The binder covers a surface of the target made of a helix, the loop that follows it and the edge of a nearby strand. The target is a DUF2188 domain-containing protein from Gammaproteobacteria, and the binder is a nanobody. All structures and outcomes here are computed: prediction, not experiment, decides how each mutant fares.

Target sequence: MPYFIYNIDPKKQLTYLDNNPNYREAREQARGLRAAQAEDDKGTIKIVFAQNQNEAERLLQATREAPVIGDD

Starting nanobody: DVQLVESGGGLVQPGGSLRLSCAASGRGFEFLNMGWFRQAPGKAREFVVAINHHGTYGDAVSLEGRFTISRDNAKNTVYLQINSLRPEDTAVYYCASALPYGGKILSKPSDYDYWGQGTLVTVSS

Folding the sequences together gives this model.
């Protein structure tokens, strides 16, 4: 199962950015992309462990009660 | 936050070659999609070539392979090599960057978040 990287805007629209089977590489990528975001970009970059994009998006759209994995 | 600065534009004769550079400032450059666009007087900004963060690239077919992109992540720089220059290549050339979208090559101006100021290339007959 890969680690999916998404940008989530304040209106909770999800934008797929990339995926990586290696958590350390996904974390470094997410950190780099957060540093490269425009200051006026209110989106939040998240990593989610899932089988595919559909599952990743379902998990990201769930309430805050869902488990959060891969935080820096 | 990323800032982009193009350089290398100038006046060249038809059939000549030119290499443009785009220097990026800020962190995270190695994870961004990078592209080159151009805008001739009175025309819309058009796609030239782009490279994703994995090093895969694609170009506008109408340019017949005369435009080549490369990136040097150690120098935070993207290059555009332009060969066999023609008068219709006269334009302001813009460097642009975007967050990735999987492995896709992004070819629309609206796909790109940051833009440089542009550098003018003039091909005189």
């Amino acid at each position: 199962m890969p680690y999916f990287i998404y940008n989530i805007d304040p209106k909770k629209q999800l934008t797929y950015l990339d995926n990586n089977p290696n958590y350390r590489e996904a974390r470094e990528q997410a950190r780099g992309l957060r540093a490269a975001q425009a200051e006026d970009d209110k989106g939040t970059i998240k990593i989610v462990f899932a089988q595919n994009q559909n599952e990743a998006e379902r998990l990201l759209q769930a309430t805050r009660e869902a488990p959060v994995i891969g935080d820096d | 936050d990323v800032q982009l600065v193009e350089s290398g534009g100038g006046l060249v004769q038809p059939g000549g070659s030119l290499r443009l550079s785009c220097a990026a400032s800020g962190r995270g450059f190695e994870f961004l999609n990078m592209g080159w666009f151009r805008q001739a007087p009175g025309k819309a900004r058009e796609f030239v070539v782009a490279i994703n963060h994995h090093g895969t690239y694609g170009d506008a077919v109408s340019l017949e392979g005369r435009f080549t992109i490369s990136r040097d992540n150690a120098k935070n720089t993207v290059y555009l090599q332009i060969n066999s220059l023609r008068p219709e290549d006269t334009a302001v050339y813009y460097c642009a960057s975007a967050l990735p979208y999987g492995g896709k090559i992004l070819s629309k101006p609206s796909d790109y978040d940051y833009w440089g100021q542009g550098t003018l290339v003039t091909v005189s007959s």

Residues are numbered sequentially along each chain, not by an antibody scheme, and all mutations are in the binder. In the starting model, the binder's N-terminus and CDR1 lie along the target helix, from Glu28 to Ala36. CDR2 hydrogen-bonds to target Asp18 and Gln29. CDR3 runs beside target Tyr16 and Leu17 on the strand, touches target Leu33 on the helix and reaches target Ala38 in the loop.

The first mutant combines Leu99→Trp and Tyr101→Met in CDR3, and in a word, its predicted binding is worse. In the starting design, binder Leu99 rests against target Leu17 and Leu33, and binder Tyr101 against target Tyr16. The mutant cannot be placed reliably on the target, so its contacts are unknown. Tryptophan may be too bulky for the space by the target leucines, but the effects of the two mutations cannot be separated.

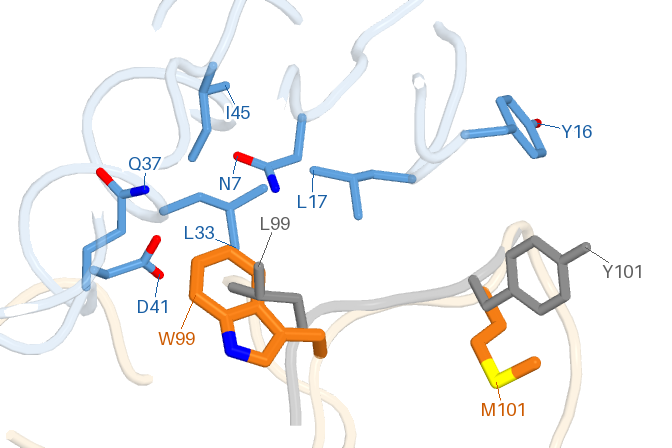
Leu99→Trp and Tyr101→Met near target Tyr16, Leu17 and Leu33, with old side chains in gray, new ones in orange and target residues in blue. These views use one predicted model apiece and draw its polar contacts as dashes; a bond that most other predictions lack is treated as absent in the text.

With Gly28→Thr in CDR1 and Leu99→Phe in CDR3, predicted affinity falls sharply. Binder Gly28 originally just grazes target Gly32 and Ala36, while Leu99 meets the target leucines. No dependable binding arrangement emerges for the mutant. Both mutations add bulk near the helix, so crowding at either position is plausible. The starting design is retained.

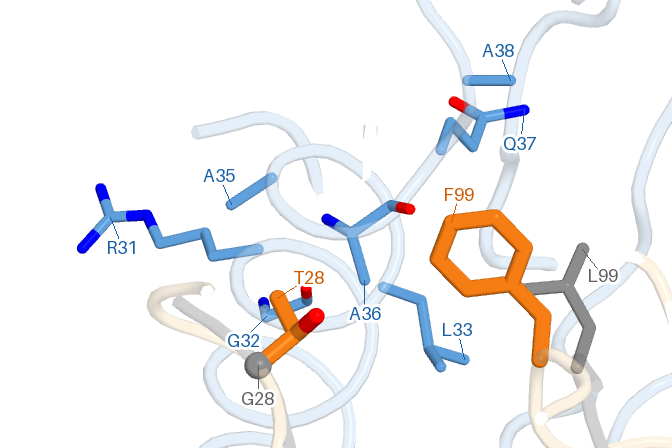
Leu99→Phe and Gly28→Thr, laid onto the earlier design's pose, beside target Gly32, Leu33 and Ala36.

The His53→Asn mutant, in CDR2, looks like a better binder than the starting design in the prediction. Histidine hydrogen-bonds to target Asp18 and Gln29, whereas asparagine keeps only the bond to Asp18. Binder Tyr101 also shifts its contact from target Tyr16 to Thr15. Losing a hydrogen bond does not explain a gain, although the smaller amide may fit more comfortably beside the aspartate. This mutant becomes the best design so far.

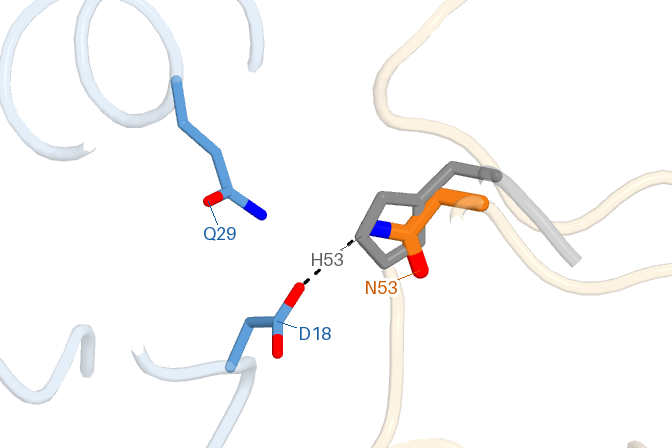
His53→Asn with target Asp18 and Gln29.

For Leu99→Pro, the computed verdict is worse. The leucine's contact with target Leu33 disappears, and proline only brushes target Leu17. Binder Tyr114 loses the hydrogen bond it now makes to the backbone of target Gln37. Binder Asp1 gains a backbone bond to that residue and binder Tyr101 settles against target Leu17, but these apparently do not compensate. Proline probably lacks the reach of leucine, and it also constrains the loop. Leu99 stays.

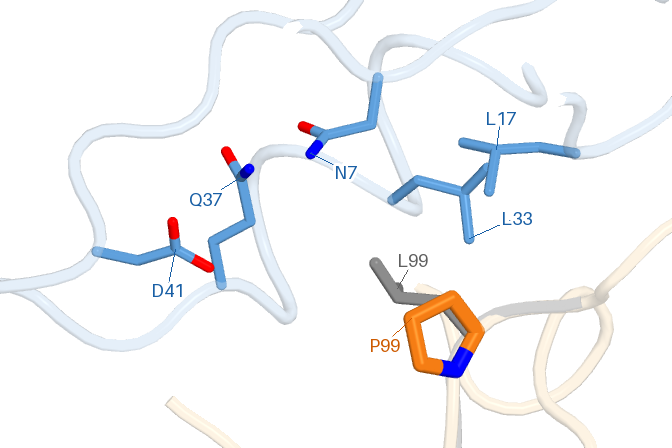
Leu99→Pro among target Leu17, Leu33 and Gln37.

Introducing Leu32→Tyr in CDR1 lowers the expected affinity greatly. Binder Leu32 sits against Ala36 of the target helix, and with tyrosine the position of the nanobody becomes uncertain. An alanine lets a partner approach the helix closely, which may leave no room for a long aromatic side chain with a polar tip. The mutation is discarded.

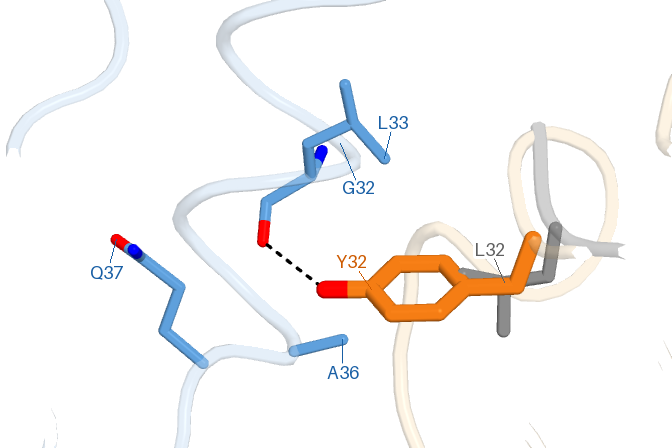
Leu32→Tyr beside target Leu33 and Ala36.

The Leu99→Ile mutant is modelled as a far worse binder than the best design so far. Leucine lies against target Leu33, while its isomer gives no trustworthy complex. The two have the same size and similar hydrophobicity, but isoleucine branches closer to the backbone. Together with the other mutants at this position, this suggests that the site depends on the particular shape of leucine, which is kept.

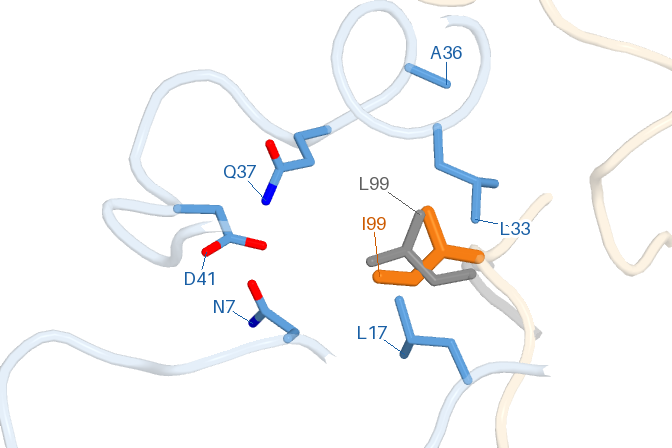
Leu99→Ile near target Leu17, Leu33 and Ala36.

Tyr57→Thr in CDR2 and Tyr101→Lys in CDR3 together earn a prediction of better binding. Position 57 has no persistent contact with the target before or after. At position 101, the tyrosine's contact with target Thr15 gives way to a lysine that skims target Thr15, Tyr16 and Leu17. These contacts do not account for the improvement, and neither mutation can be credited alone. Both are carried forward with Asn53.

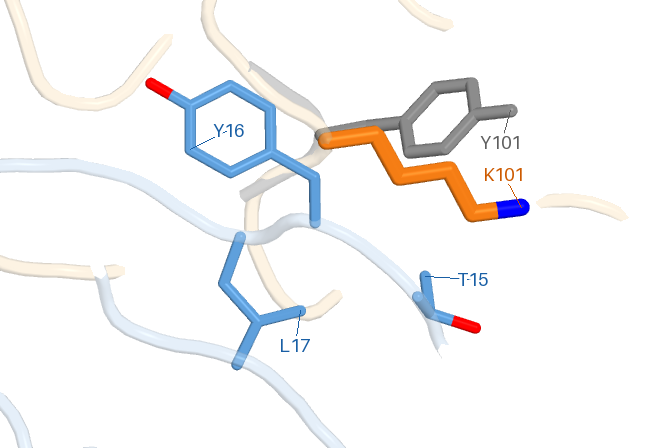
Tyr101→Lys alongside target Thr15, Tyr16 and Leu17.

With Pro100→Phe in CDR3, computed affinity drops steeply. Binder Pro100 nestles against target Leu17 and Leu33, bridging strand and helix, and the phenylalanine mutant finds no convincing placement. Proline is compact and restricts its own backbone, so the replacement may both overfill this hydrophobic patch and loosen the loop. Pro100 is retained.

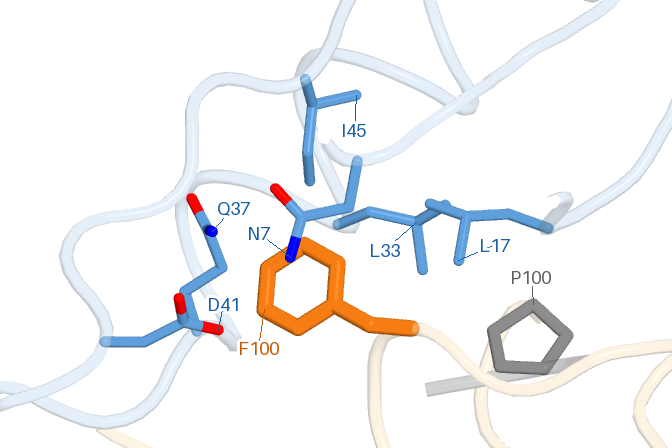
Pro100→Phe, laid onto the earlier design's pose, near target Leu17 and Leu33.

The Gly103→Asp mutant, also in CDR3, appears in the prediction to bind neither better nor worse than the best design so far. The glycine makes only glancing contact with target Leu17, and the aspartate has no consistent partner on the target. Its charge probably faces solvent, where it costs little and adds little. The mutation is not adopted.

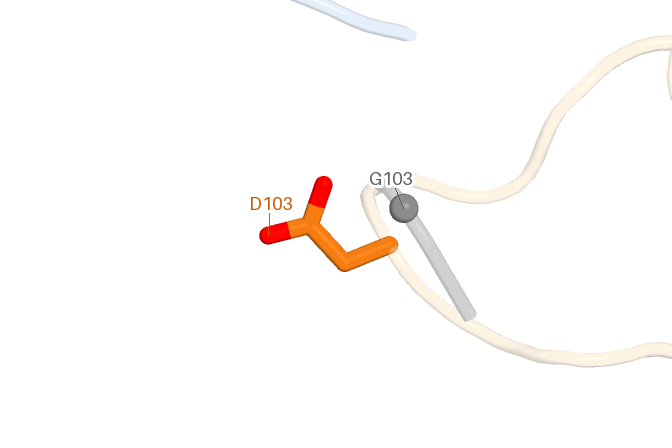
Gly103→Asp, with no target residue close enough to be drawn.

In short, the prediction for Gly102→Tyr is much worse. Binder Gly102 forms a backbone-to-backbone hydrogen bond with target Leu17, attaching CDR3 to the edge of the strand. The tyrosine mutant has no well-defined position on the target. Glycine can approach closely and adopt backbone angles that are costly for other residues, and either property may matter here. Gly102 stays.

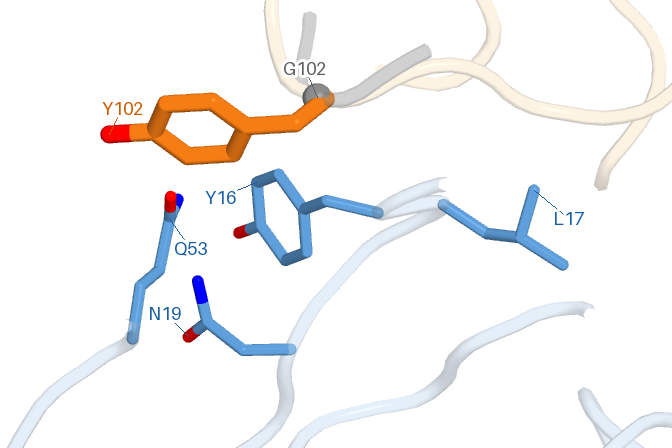
Gly102→Tyr, laid onto the earlier design's pose, beside target Tyr16, Leu17 and Asn19.

When Gly102→Ile is introduced, predicted affinity declines by a large margin. Isoleucine nevertheless keeps the backbone bond to target Leu17, adds one to target Tyr16, and lays its side chain against target Tyr16 and Asp18. The contacts therefore do not explain the loss. Accommodating a side chain here may strain the loop or disturb its fit elsewhere, and the glycine is kept.

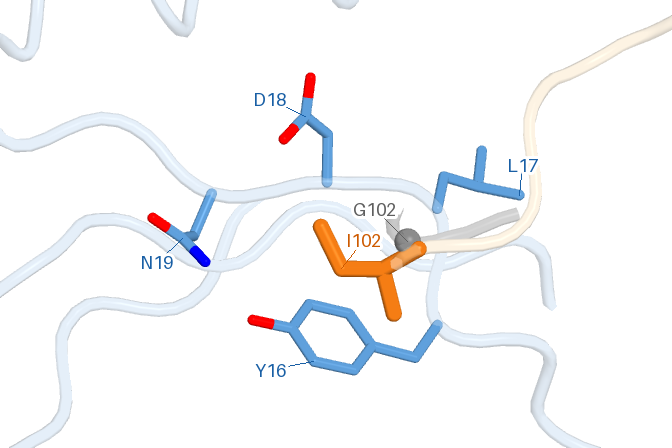
Gly102→Ile with target Tyr16, Leu17 and Asp18.

The Tyr114→Glu mutant, at the end of CDR3, is expected to be a better binder than the best design so far. Tyrosine hydrogen-bonds to the backbone of target Gln37 and leans on target Gln37 and Ala38. Glutamate keeps only the Ala38 contact, while binder Asp1 gains a backbone bond to target Gln37. Removing the ring may let the N-terminus settle against the target loop, although the same Asp1 bond appears with Leu99→Pro and so is no guarantee of a gain. Glu114 is carried forward.

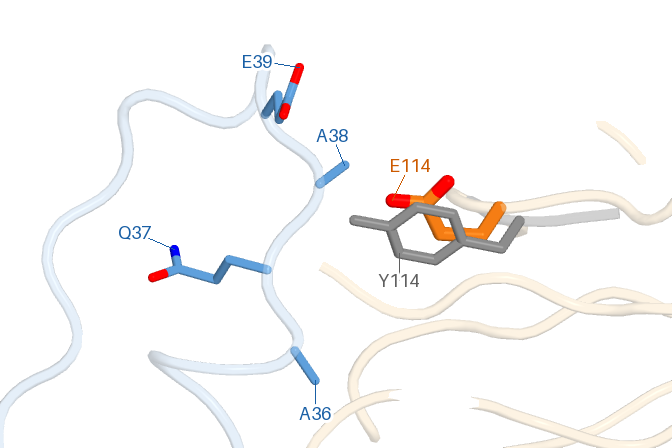
Tyr114→Glu near target Gln37, Ala38 and Glu39.

Phe31→Tyr in CDR1 is best summed up as neutral for predicted binding. Both rings lie across Glu28, Gln29, Gly32 and Leu33 of the target helix. Lacking a side chain, target Gly32 leaves a flat patch suited to an aromatic ring, and the added hydroxyl finds no hydrogen-bond partner on the target. Phe31 remains in place.

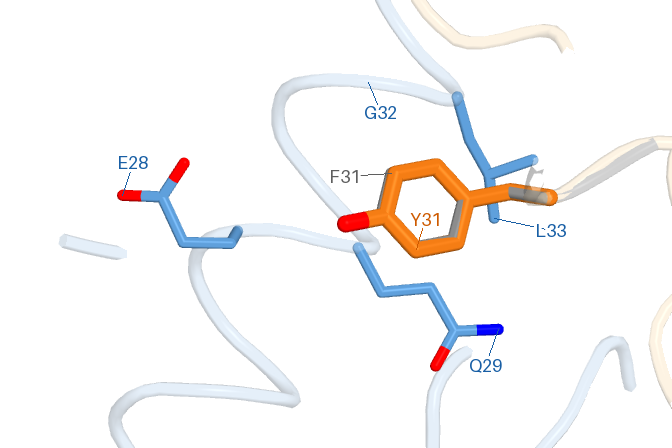
Phe31→Tyr over target Glu28, Gln29, Gly32 and Leu33.

With Arg27→Ile and Phe31→Leu, both in CDR1, modelled affinity falls. In the best design so far, binder Arg27 forms a salt bridge with target Glu28 and lies along target Arg31 and Ala35, of which isoleucine touches only Ala35. Leucine at position 31 still meets target Gln29, Gly32 and Leu33 but no longer reaches Glu28. Binder Leu99 also loses its contact with target Leu33. Thinner coverage of the helix is a plausible cause, though it cannot be assigned to one mutation. Neither is kept.

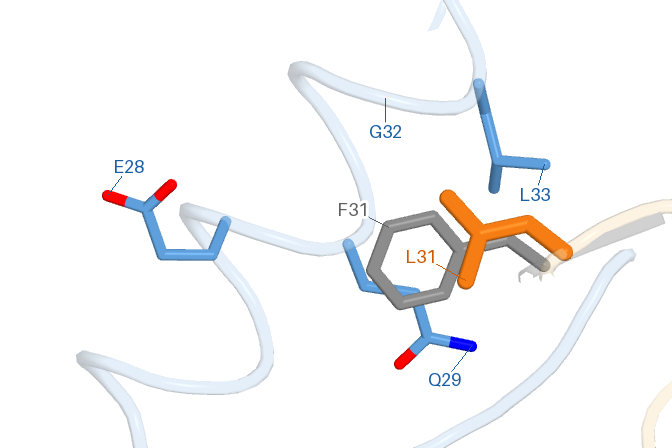
Phe31→Leu over target Glu28, Gln29, Gly32 and Leu33.

The mutant carrying Gly102→Met and Asp113→Tyr in CDR3 looks like a much poorer binder in the prediction. Like isoleucine, methionine extends the backbone bonding from target Leu17 to Tyr16 and contacts target Tyr16 and Asp18. Position 113 only grazes target Ala38, whether it is aspartate or tyrosine. The contacts again offer no explanation. The other Gly102 mutants make that position the likelier cause, but a contribution from Tyr113 cannot be excluded. Both mutations are dropped.

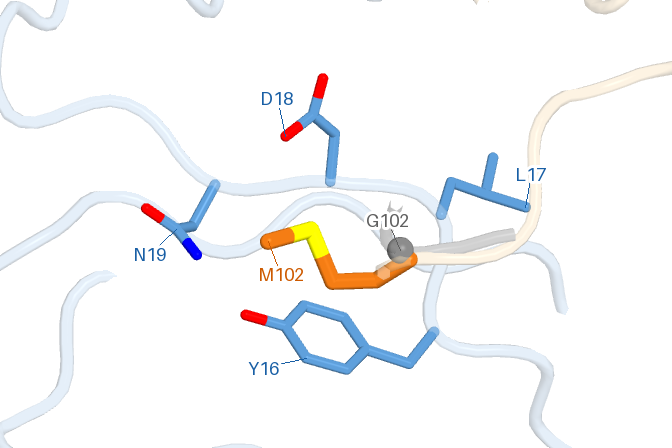
Gly102→Met with target Tyr16, Leu17 and Asp18.

For Arg27→Gln, the predicted effect is neutral. The salt bridge to target Glu28 and the close contacts with target Arg31 and Ala35 are replaced by light touches on target Gly32, Ala35 and Ala36. The salt bridge thus seems dispensable, perhaps because it is exposed to water. This shifts suspicion in the earlier CDR1 double mutant toward Phe31→Leu, without establishing it. Arg27 is left unchanged.

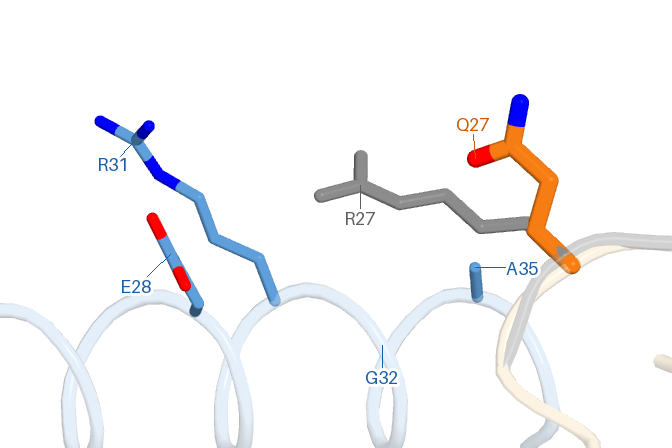
Arg27→Gln near target Glu28, Arg31, Gly32 and Ala35.

On introducing Asn53→Leu, the computed affinity decreases. Asparagine hydrogen-bonds to target Asp18, while leucine makes only faint contact with target Asp18 and Gln29. The side chains are similar in size, so the likely cost is replacing a hydrogen-bond donor with hydrocarbon next to a carboxylate. Asn53 is retained.

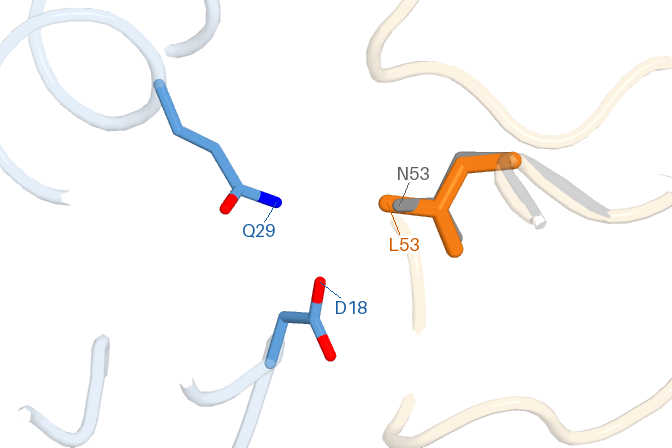
Asn53→Leu with target Asp18 and Gln29.

The His54→Arg mutant, in CDR2, is predicted to bind about as well as the best design so far. Histidine rests against target Asp18 and hydrogen-bonds to it, and arginine forms a salt bridge with the same residue. Binder Lys101 meanwhile loses the contact it has by now made with target Thr15. One polar interaction appears to substitute for another without net benefit, and His54 stays.

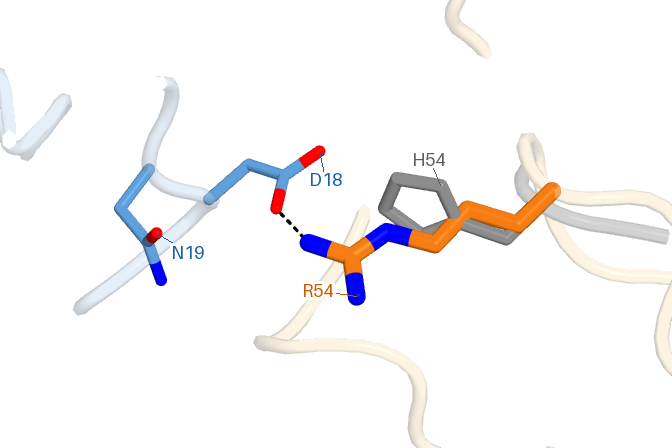
His54→Arg beside target Asp18 and Asn19.

The best design overall carries His53→Asn, Tyr57→Thr, Tyr101→Lys and Tyr114→Glu. It is predicted to bind far better than the starting nanobody, and its interface is modelled with confidence.

Final nanobody: DVQLVESGGGLVQPGGSLRLSCAASGRGFEFLNMGWFRQAPGKAREFVVAINNHGTTGDAVSLEGRFTISRDNAKNTVYLQINSLRPEDTAVYYCASALPKGGKILSKPSDYDEWGQGTLVTVSS

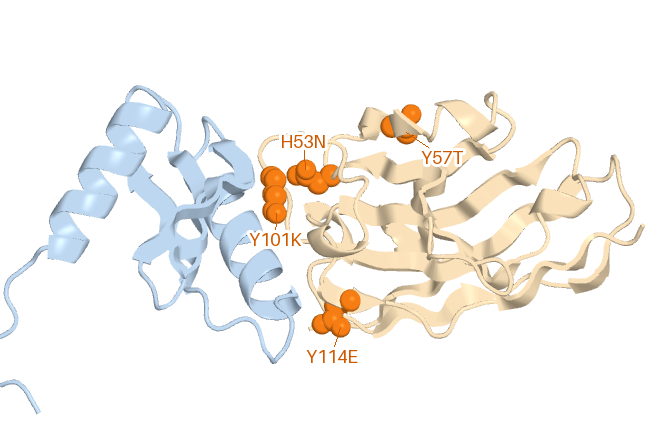
The whole final complex, with the target in pale blue, the binder in pale orange and the side chains that differ from the start as orange spheres.

On this target, the predictions favor a closely fitted hydrophobic center. Binder Leu99 and Pro100 cover the patch around target Leu17 and Leu33, and binder Leu32 meets target Ala36. Every mutant altering these binder positions is predicted to bind worse, so aromatic replacements are best avoided, as are isoleucine and proline at 99. Position 102 favors glycine, bonded through its backbone to target Leu17, even though larger residues can show more contacts. Position 31 is well served by an aromatic ring, phenylalanine or tyrosine, lying over target Gly32.

Around this center, the predictions favor polar side chains. Target Asp18 is best matched by hydrogen-bond donors: asparagine rather than histidine or leucine at binder position 53, and histidine or arginine at 54. Glutamate is preferred to tyrosine at 114, beside target Ala38, where the binder's Asp1 also bonds to the target backbone. Lys101 and Thr57 are supported only as a pair. Binder positions 27 and 103 tolerate the polar single mutations tried, and neither an exposed salt bridge nor a larger set of contacts is enough by itself to improve predicted binding.